# Side-chain replacements in a minibinder against adenylate kinase

The target was adenylate kinase from *Prochlorococcus marinus*.

Target sequence: MKKHILFLGAPGAGKGTQAELISQSNSYLHLSTGELLRKEIEMNTALGIQVKDIMNRGELVSDELVLKIVRQNLVKDNKGWILDGYPRNLSQANSLNEVLNEINQPLELVFYLDIPEEVLIKRLLLRGRKDDTEETIRTRVDIYKKTTEPLIQYFKDLSLIEYIDADRDLKTISSDIKQKMA

Starting binder: GLEELLRRLRRIRRRVREILREGLTEDSERELDRFRSQLYRILYELMEYAEDEEKRELFKRARRVFKETASMLFSPRDVEDFMMGGGPFSDSDQ

Modelled complex:
Amino acid sequence: MKKHILFLGAPGAGKGTQAELISQSNSYLHLSTGELLRKEIEMNTALGIQVKDIMNRGELVSDELVLKIVRQNLVKDNKGWILDGYPRNLSQANSLNEVLNEINQPLELVFYLDIPEEVLIKRLLLRGRKDDTEETIRTRVDIYKKTTEPLIQYFKDLSLIEYIDADRDLKTISSDIKQKMA
Amino acid sequence: GLEELLRRLRRIRRRVREILREGLTEDSERELDRFRSQLYRILYELMEYAEDEEKRELFKRARRVFKETASMLFSPRDVEDFMMGGGPFSDSDQ
Repeated sequence: MKKHILFLGAPGAGKGTQAELISQSNSYLHLSTGELLRKEIEMNTALGIQVKDIMNRGELVSDELVLKIVRQNLVKDNKGWILDGYPRNLSQANSLNEVLNEINQPLELVFYLDIPEEVLIKRLLLRGRKDDTEETIRTRVDIYKKTTEPLIQYFKDLSLIEYIDADRDLKTISSDIKQKMA
Repeated sequence: GLEELLRRLRRIRRRVREILREGLTEDSERELDRFRSQLYRILYELMEYAEDEEKRELFKRARRVFKETASMLFSPRDVEDFMMGGGPFSDSDQ
């Protein structure tokens, strides 16, 4: 059973939903980096205060801080984990691998949730950001594809990537993912 | 370059402020939608400079103007996503 999992997929592909379903059934940690940062802020931890201050100044939360939160969650005992939302580019992927190697928890499998663009657009018009239009959605999807192409190749070169047809019902997708984790 | 991105951001910020001051019309709402698309592209282009030590102060300034402009165009949650990851897509696909 693979224990160290990364999910990739365009907005609307269902990454978070699938990561949560699989993590619950396997008692794995679901690590959504955005949600981890929000939780630190909500709990007023030292790290949360630092992150809130950075964002209030209009600055970008650094990869160092994101990786610090990932490390904090992964040094605890766990049965396995699914990472979602990071990395988003090659520089981040390299930095993530360095951290994961340091804690002896290297990535074992990367799932790319693959779905036709026109299906993504329909989903995002119904369930996307409040102010999304077809134009903004196509812009978001285009940028995701450009950003993700080198990242997919990076993980393909490491023999870690598995494609999942995400234009299917939730149970079929989950079943496929679980089978490939075995 | 980064100087050009900052000029584009300031131009958009100025125009968005004007629209909001004057009140929304059908034409100006479409103009705001175009600005939203432009901000997604600018966010992506800004990522190139995140590790540039020589332009660090200019980058911080551009990010501040971006945050201010985005706050007039996007929800608070969307603006948080932009500050946390920098990309045009959310961590959990929301």

All the structures and outcomes here were computed, and none was measured in an experiment.

## D78W

We begin in the binder's fourth helix, where D78 formed a salt bridge with target R129. Replacing it with tryptophan was predicted to be deleterious, so the starting design remained the template. W78 only grazed target R129 and D131, and binder Y40 and D81 lost their polar links to R129. Perhaps the large ring disturbed that network.

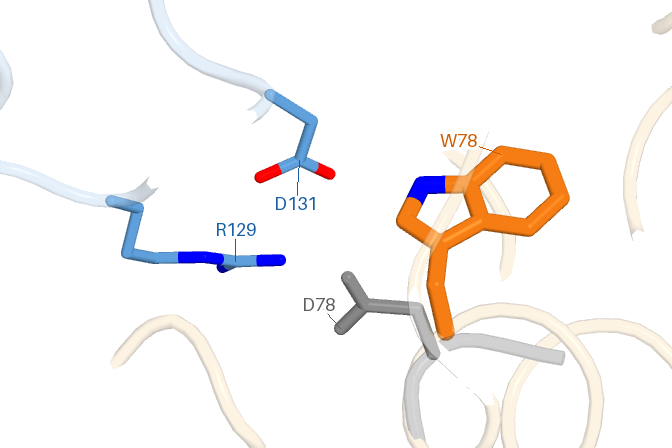
D78W beside target R129 and D131, with the old side chain gray, the new one orange and target residues blue. Only one of the repeated predictions is pictured each time, with dashes for its possible hydrogen bonds; the discussion ignores those that don't recur across predictions.

## S37R, T69I and F89L

Binder S37 rested on target E135, T69 had no steady partner, and F89 lay against target R88, Y144 and T147. With all three replaced, predicted binding was slightly improved, and this variant became the template. R37 reached across target E135, T136 and T139, while L89 kept target Y144 and T147. A long, positive side chain plausibly suited E135, though its contribution was not isolated.

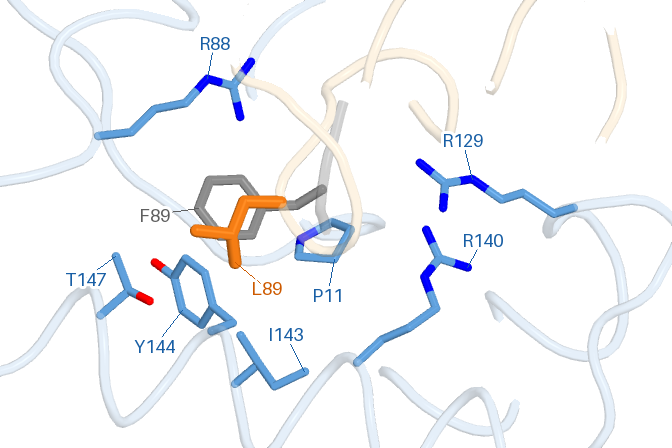
F89L among target residues including R88, Y144 and T147.

## D33S

Binder D33 hydrogen-bonded to target T133 but sat near the like-charged target E135. Serine was predicted to be neutral, and the template stayed. S33 merely brushed target T133 and T136, so relief from repulsion may have offset the lost bond.

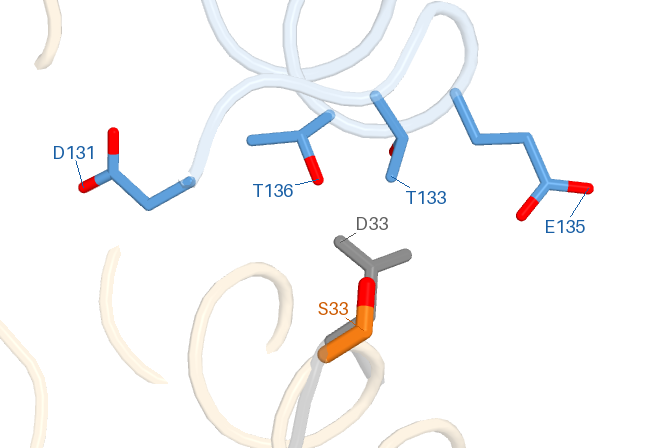
D33S with target D131, T133, E135 and T136.

## R41Y, A50K, K60R and P88A

Binder R41 hydrogen-bonded to target T139, A50 grazed target L60, K60 met target E59, and P88 lay on target R140 and I143. The modelled interaction got weaker, and the variant was dropped. Y41 hydrogen-bonded to target D142 and K50 paired with target D63, but contacts with target G58 and E59 loosened. Those losses may have outweighed the gains.

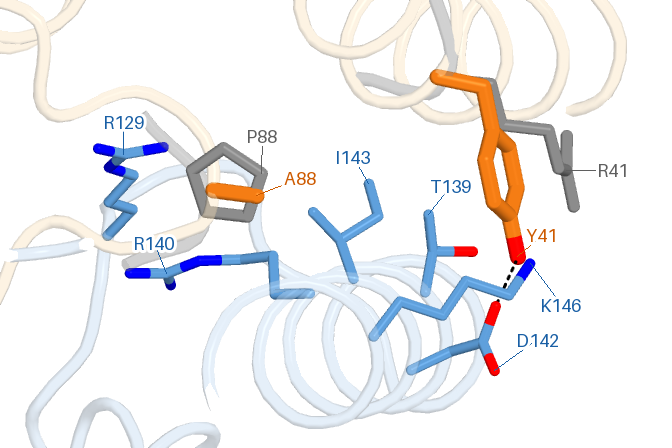
P88A and R41Y near target T139, R140, D142 and I143.

## R36N

Now consider binder R36, which leaned on target D131. With asparagine there, predicted affinity fell sharply, and the template kept its arginine. The variant could not be placed reliably, leaving no contacts to interpret. Arginine's reach and positive charge may have mattered beside that acidic residue.

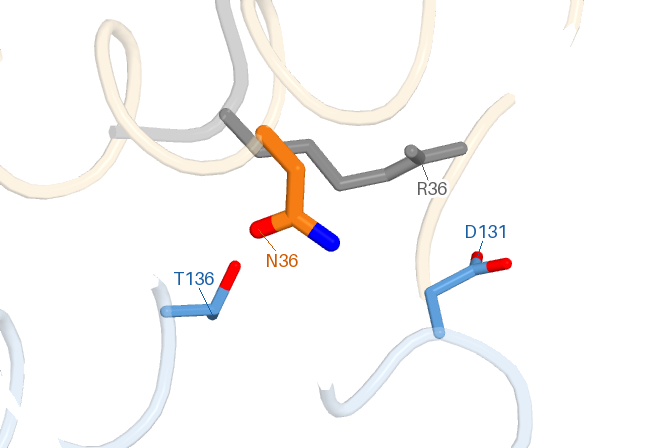
R36N with target D131 and T136.

## E29R, Y40F, E80Y and P88A

Binder Y40 hydrogen-bonded to target R129 and, like P88, touched target R140. Binder E80 paired with target R38, while E29 had no steady contact. The combination was predicted to be very harmful and was discarded. No trustworthy pose emerged, so blaming the missing hydroxyl or salt bridge would be conjecture.

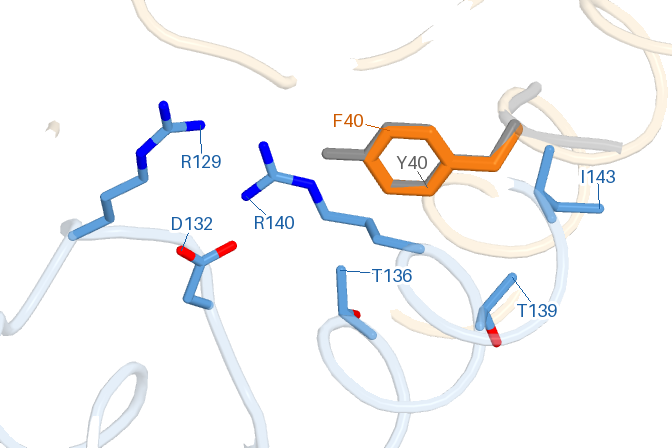
Y40F amid target residues including R129, T136 and R140.

## T25S, R37A and P88A

Binder T25 had no lasting partner, R37 spanned target E135, T136 and T139, and P88 met target R140 and I143. Predicted binding was essentially unchanged, and the template stood. A37 still touched target E135 and T136, and the backbone of A88 hydrogen-bonded to target R140. Alanine apparently preserved enough contact in this combination.

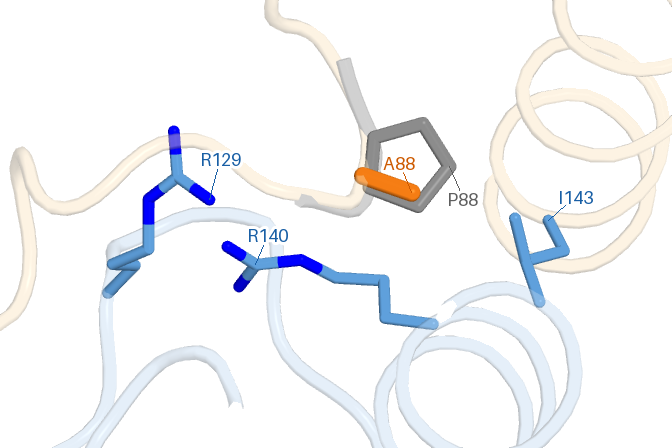
P88A beside target R129, R140 and I143.

## Y40S, D93L and Q94E

Binder Y40 and D93 both engaged target R129 and R140, the aspartate through salt bridges, while Q94 touched target R127. The modelled interaction got much weaker, and these replacements were left behind. The pose was too uncertain to explain why, although removing two partners of the same arginines could have been costly.

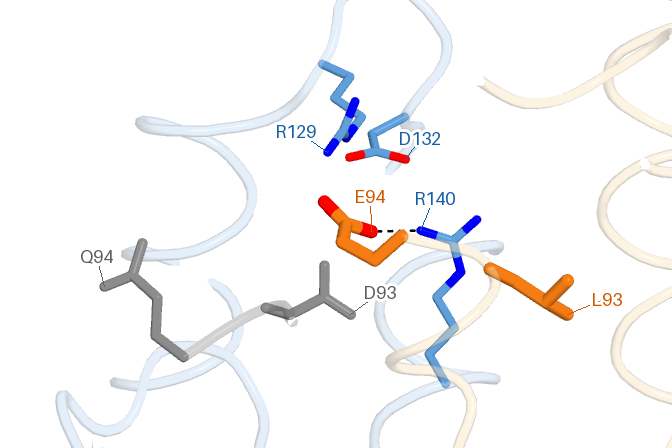
Q94E and D93L near target R129, D132 and R140, with the old binder laid onto the new pose.

## R63M

In the binder's third helix, R63 lay against target L60. Methionine was predicted to be beneficial, giving a new template. M63 kept that contact, binder M47 joined it, and binder R64 gained a backbone hydrogen bond to target G58. An uncharged, greasy side chain probably suited the leucine better than arginine had.

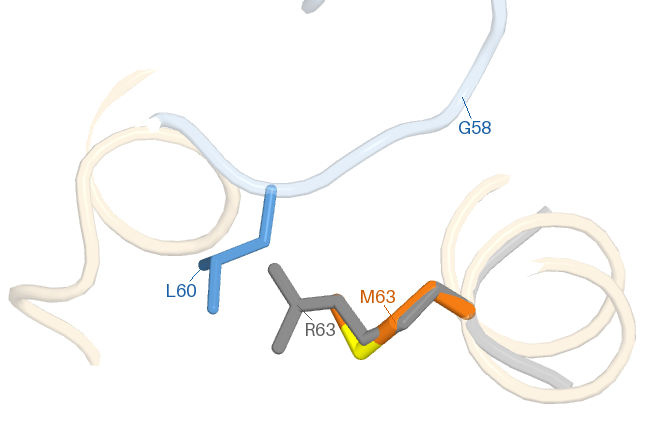
R63M with target G58 and L60.

## R41E, M63Q, M83Y and G85Y

Binder R41 bonded to target T139, M63 covered target L60, M83 nestled against target M55, G58 and E59, and the backbone of G85 bonded to target R88. Predicted binding was greatly reduced, so the template was retained. Without a dependable pose the cause stayed open, but tyrosine may have crowded the glycine's place in the loop.

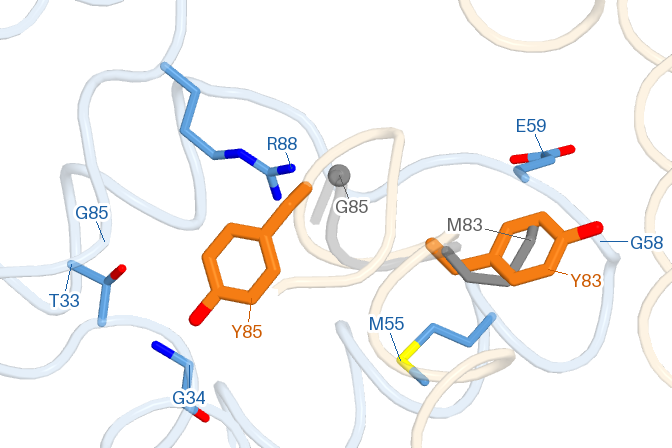
M83Y and G85Y near target M55, G58, E59 and R88.

## R37Y, E51N, M63Q and D91H

Binder R37 lay along target E135, T136 and T139, and M63 on target L60. Binder E51 and D91 sat near target D63 and D84, respectively, with D91 also bonding to target S32. Predicted affinity fell steeply, and nothing was carried forward. The binder shifted: Y37 bonded to target R140 and Q63 to the backbone of target L60, while hydrogen bonds to target T133 and T139 vanished. The new bonds apparently could not make up for the displacement.

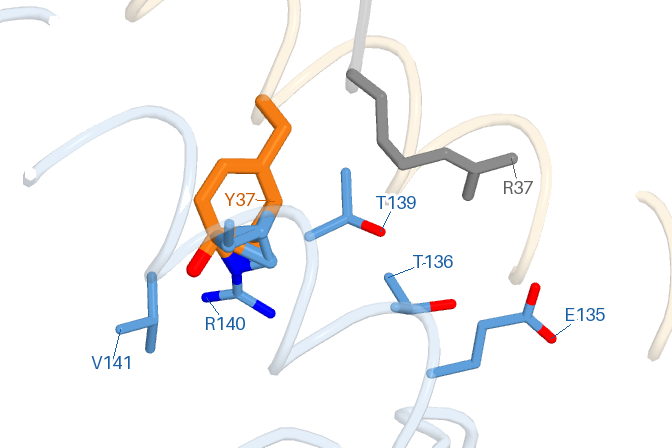
R37Y among target residues including E135, T139 and R140.

## D33S, R64T and M83Y

Binder D33 bonded to target T133, R64 held target G58 and E59, and M83 touched those two and target M55. Together, the replacements were predicted to be strongly deleterious, leaving the template as it was. Y83 kept its neighbours and added target L60, but T64 lost the backbone bond and the salt bridge. Since D33S alone had seemed harmless earlier, suspicion fell on the other two.

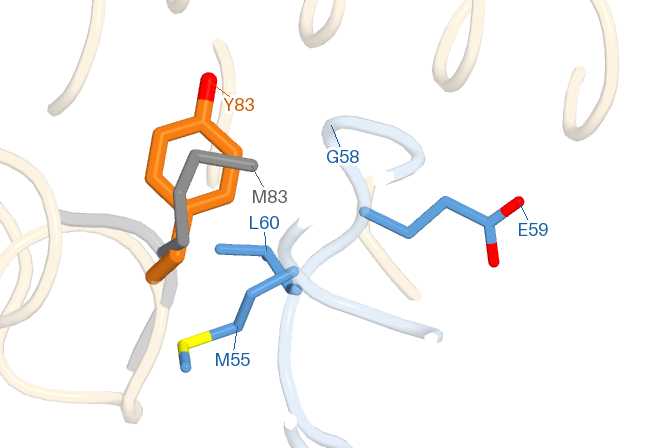
M83Y with target M55, G58, E59 and L60.

## K60R, S75P, D78V and P88A

Binder K60 touched target E59, S75 had no steady contact, D78 paired with target R129, and P88 met target R140 and I143. Predicted affinity rose slightly, and this variant became the template. R60 formed a salt bridge with target E59, P75 reached target D131, V78 stayed against target R129, and A88 kept proline's contacts. Binder D91 also gained salt bridges to target K15 and R127. These additions may have jointly repaid the loss of the D78 salt bridge.

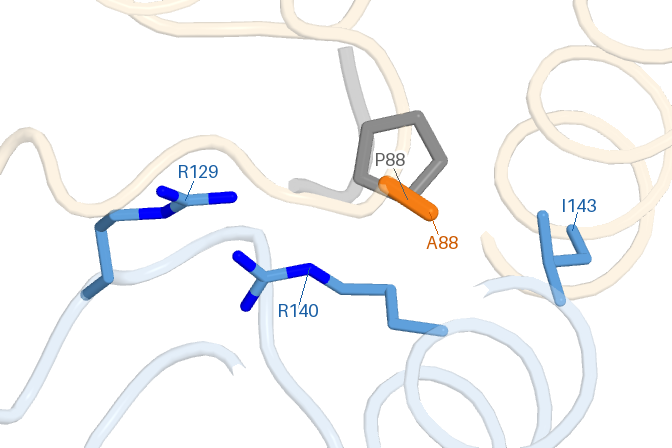
P88A with target R129, R140 and I143.

## Y40Q, R41L, G86Q and D91L

Binder Y40 bonded to target R129, R41 touched target T139, G86 grazed target R88, and D91 paired with target K15 and R127. This set was predicted to be very harmful and was not kept. Q40 bonded to target R140 instead, L41 met target I143, Q86 met target G34, and binder D33 lost target T133. L91 could form no salt bridges, which may have contributed.

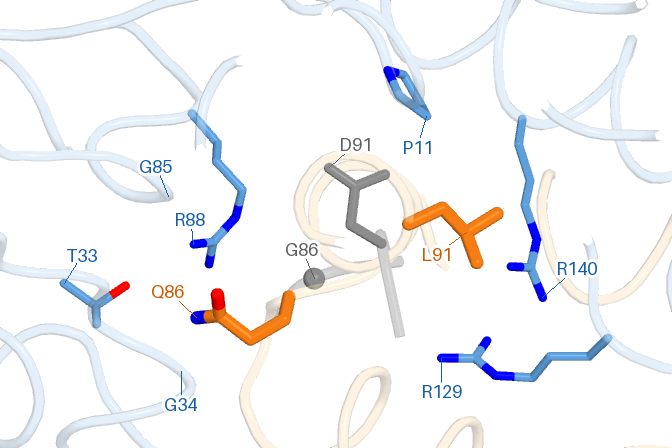
D91L and G86Q near target P11, G34, R88 and R140.

## What the target wanted

The best design carried S37R, K60R, R63M, T69I, S75P, D78V, P88A and F89L. Its predicted binding was greatly improved over the start, and its interface was modelled with confidence.

Final binder: GLEELLRRLRRIRRRVREILREGLTEDSERELDRFRRQLYRILYELMEYAEDEEKRELFRRAMRVFKEIASMLFPPRVVEDFMMGGGALSDSDQ

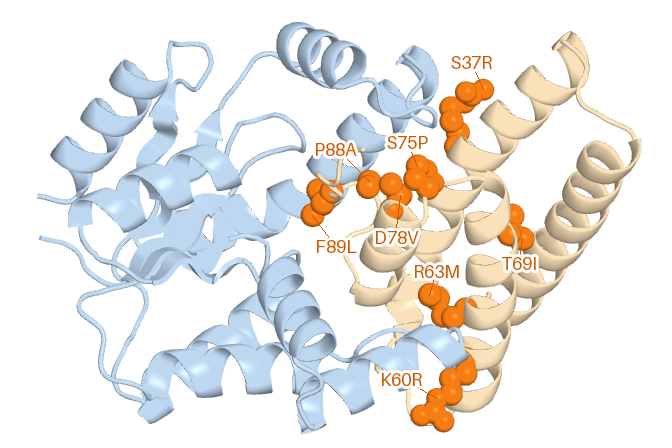
The whole final complex, with the target pale blue, the binder pale orange and side chains that differ from the start as orange spheres.

The predictions favored nonpolar cover for target L60, supplied by binder M47, F59 and M63, with R63M the only gain traced to a single replacement. Binder M83 and M84 similarly covered target M55. Around these patches, the favored design matched charges: binder R36, R37 and R60 faced target D131, E135 and E59, binder E80 and D81 faced target R38, and binder D91 faced target K15 and R127.

The predictions argued against asparagine at binder position 36 and tryptophan at 78, where the smaller valine was accommodated alongside other changes. They also favored keeping the binder's tyrosine at 40, arginine at 41 and methionine at 83. Every variant replacing one of those had weaker predicted binding, though each carried other replacements too, so their individual importance remained an inference.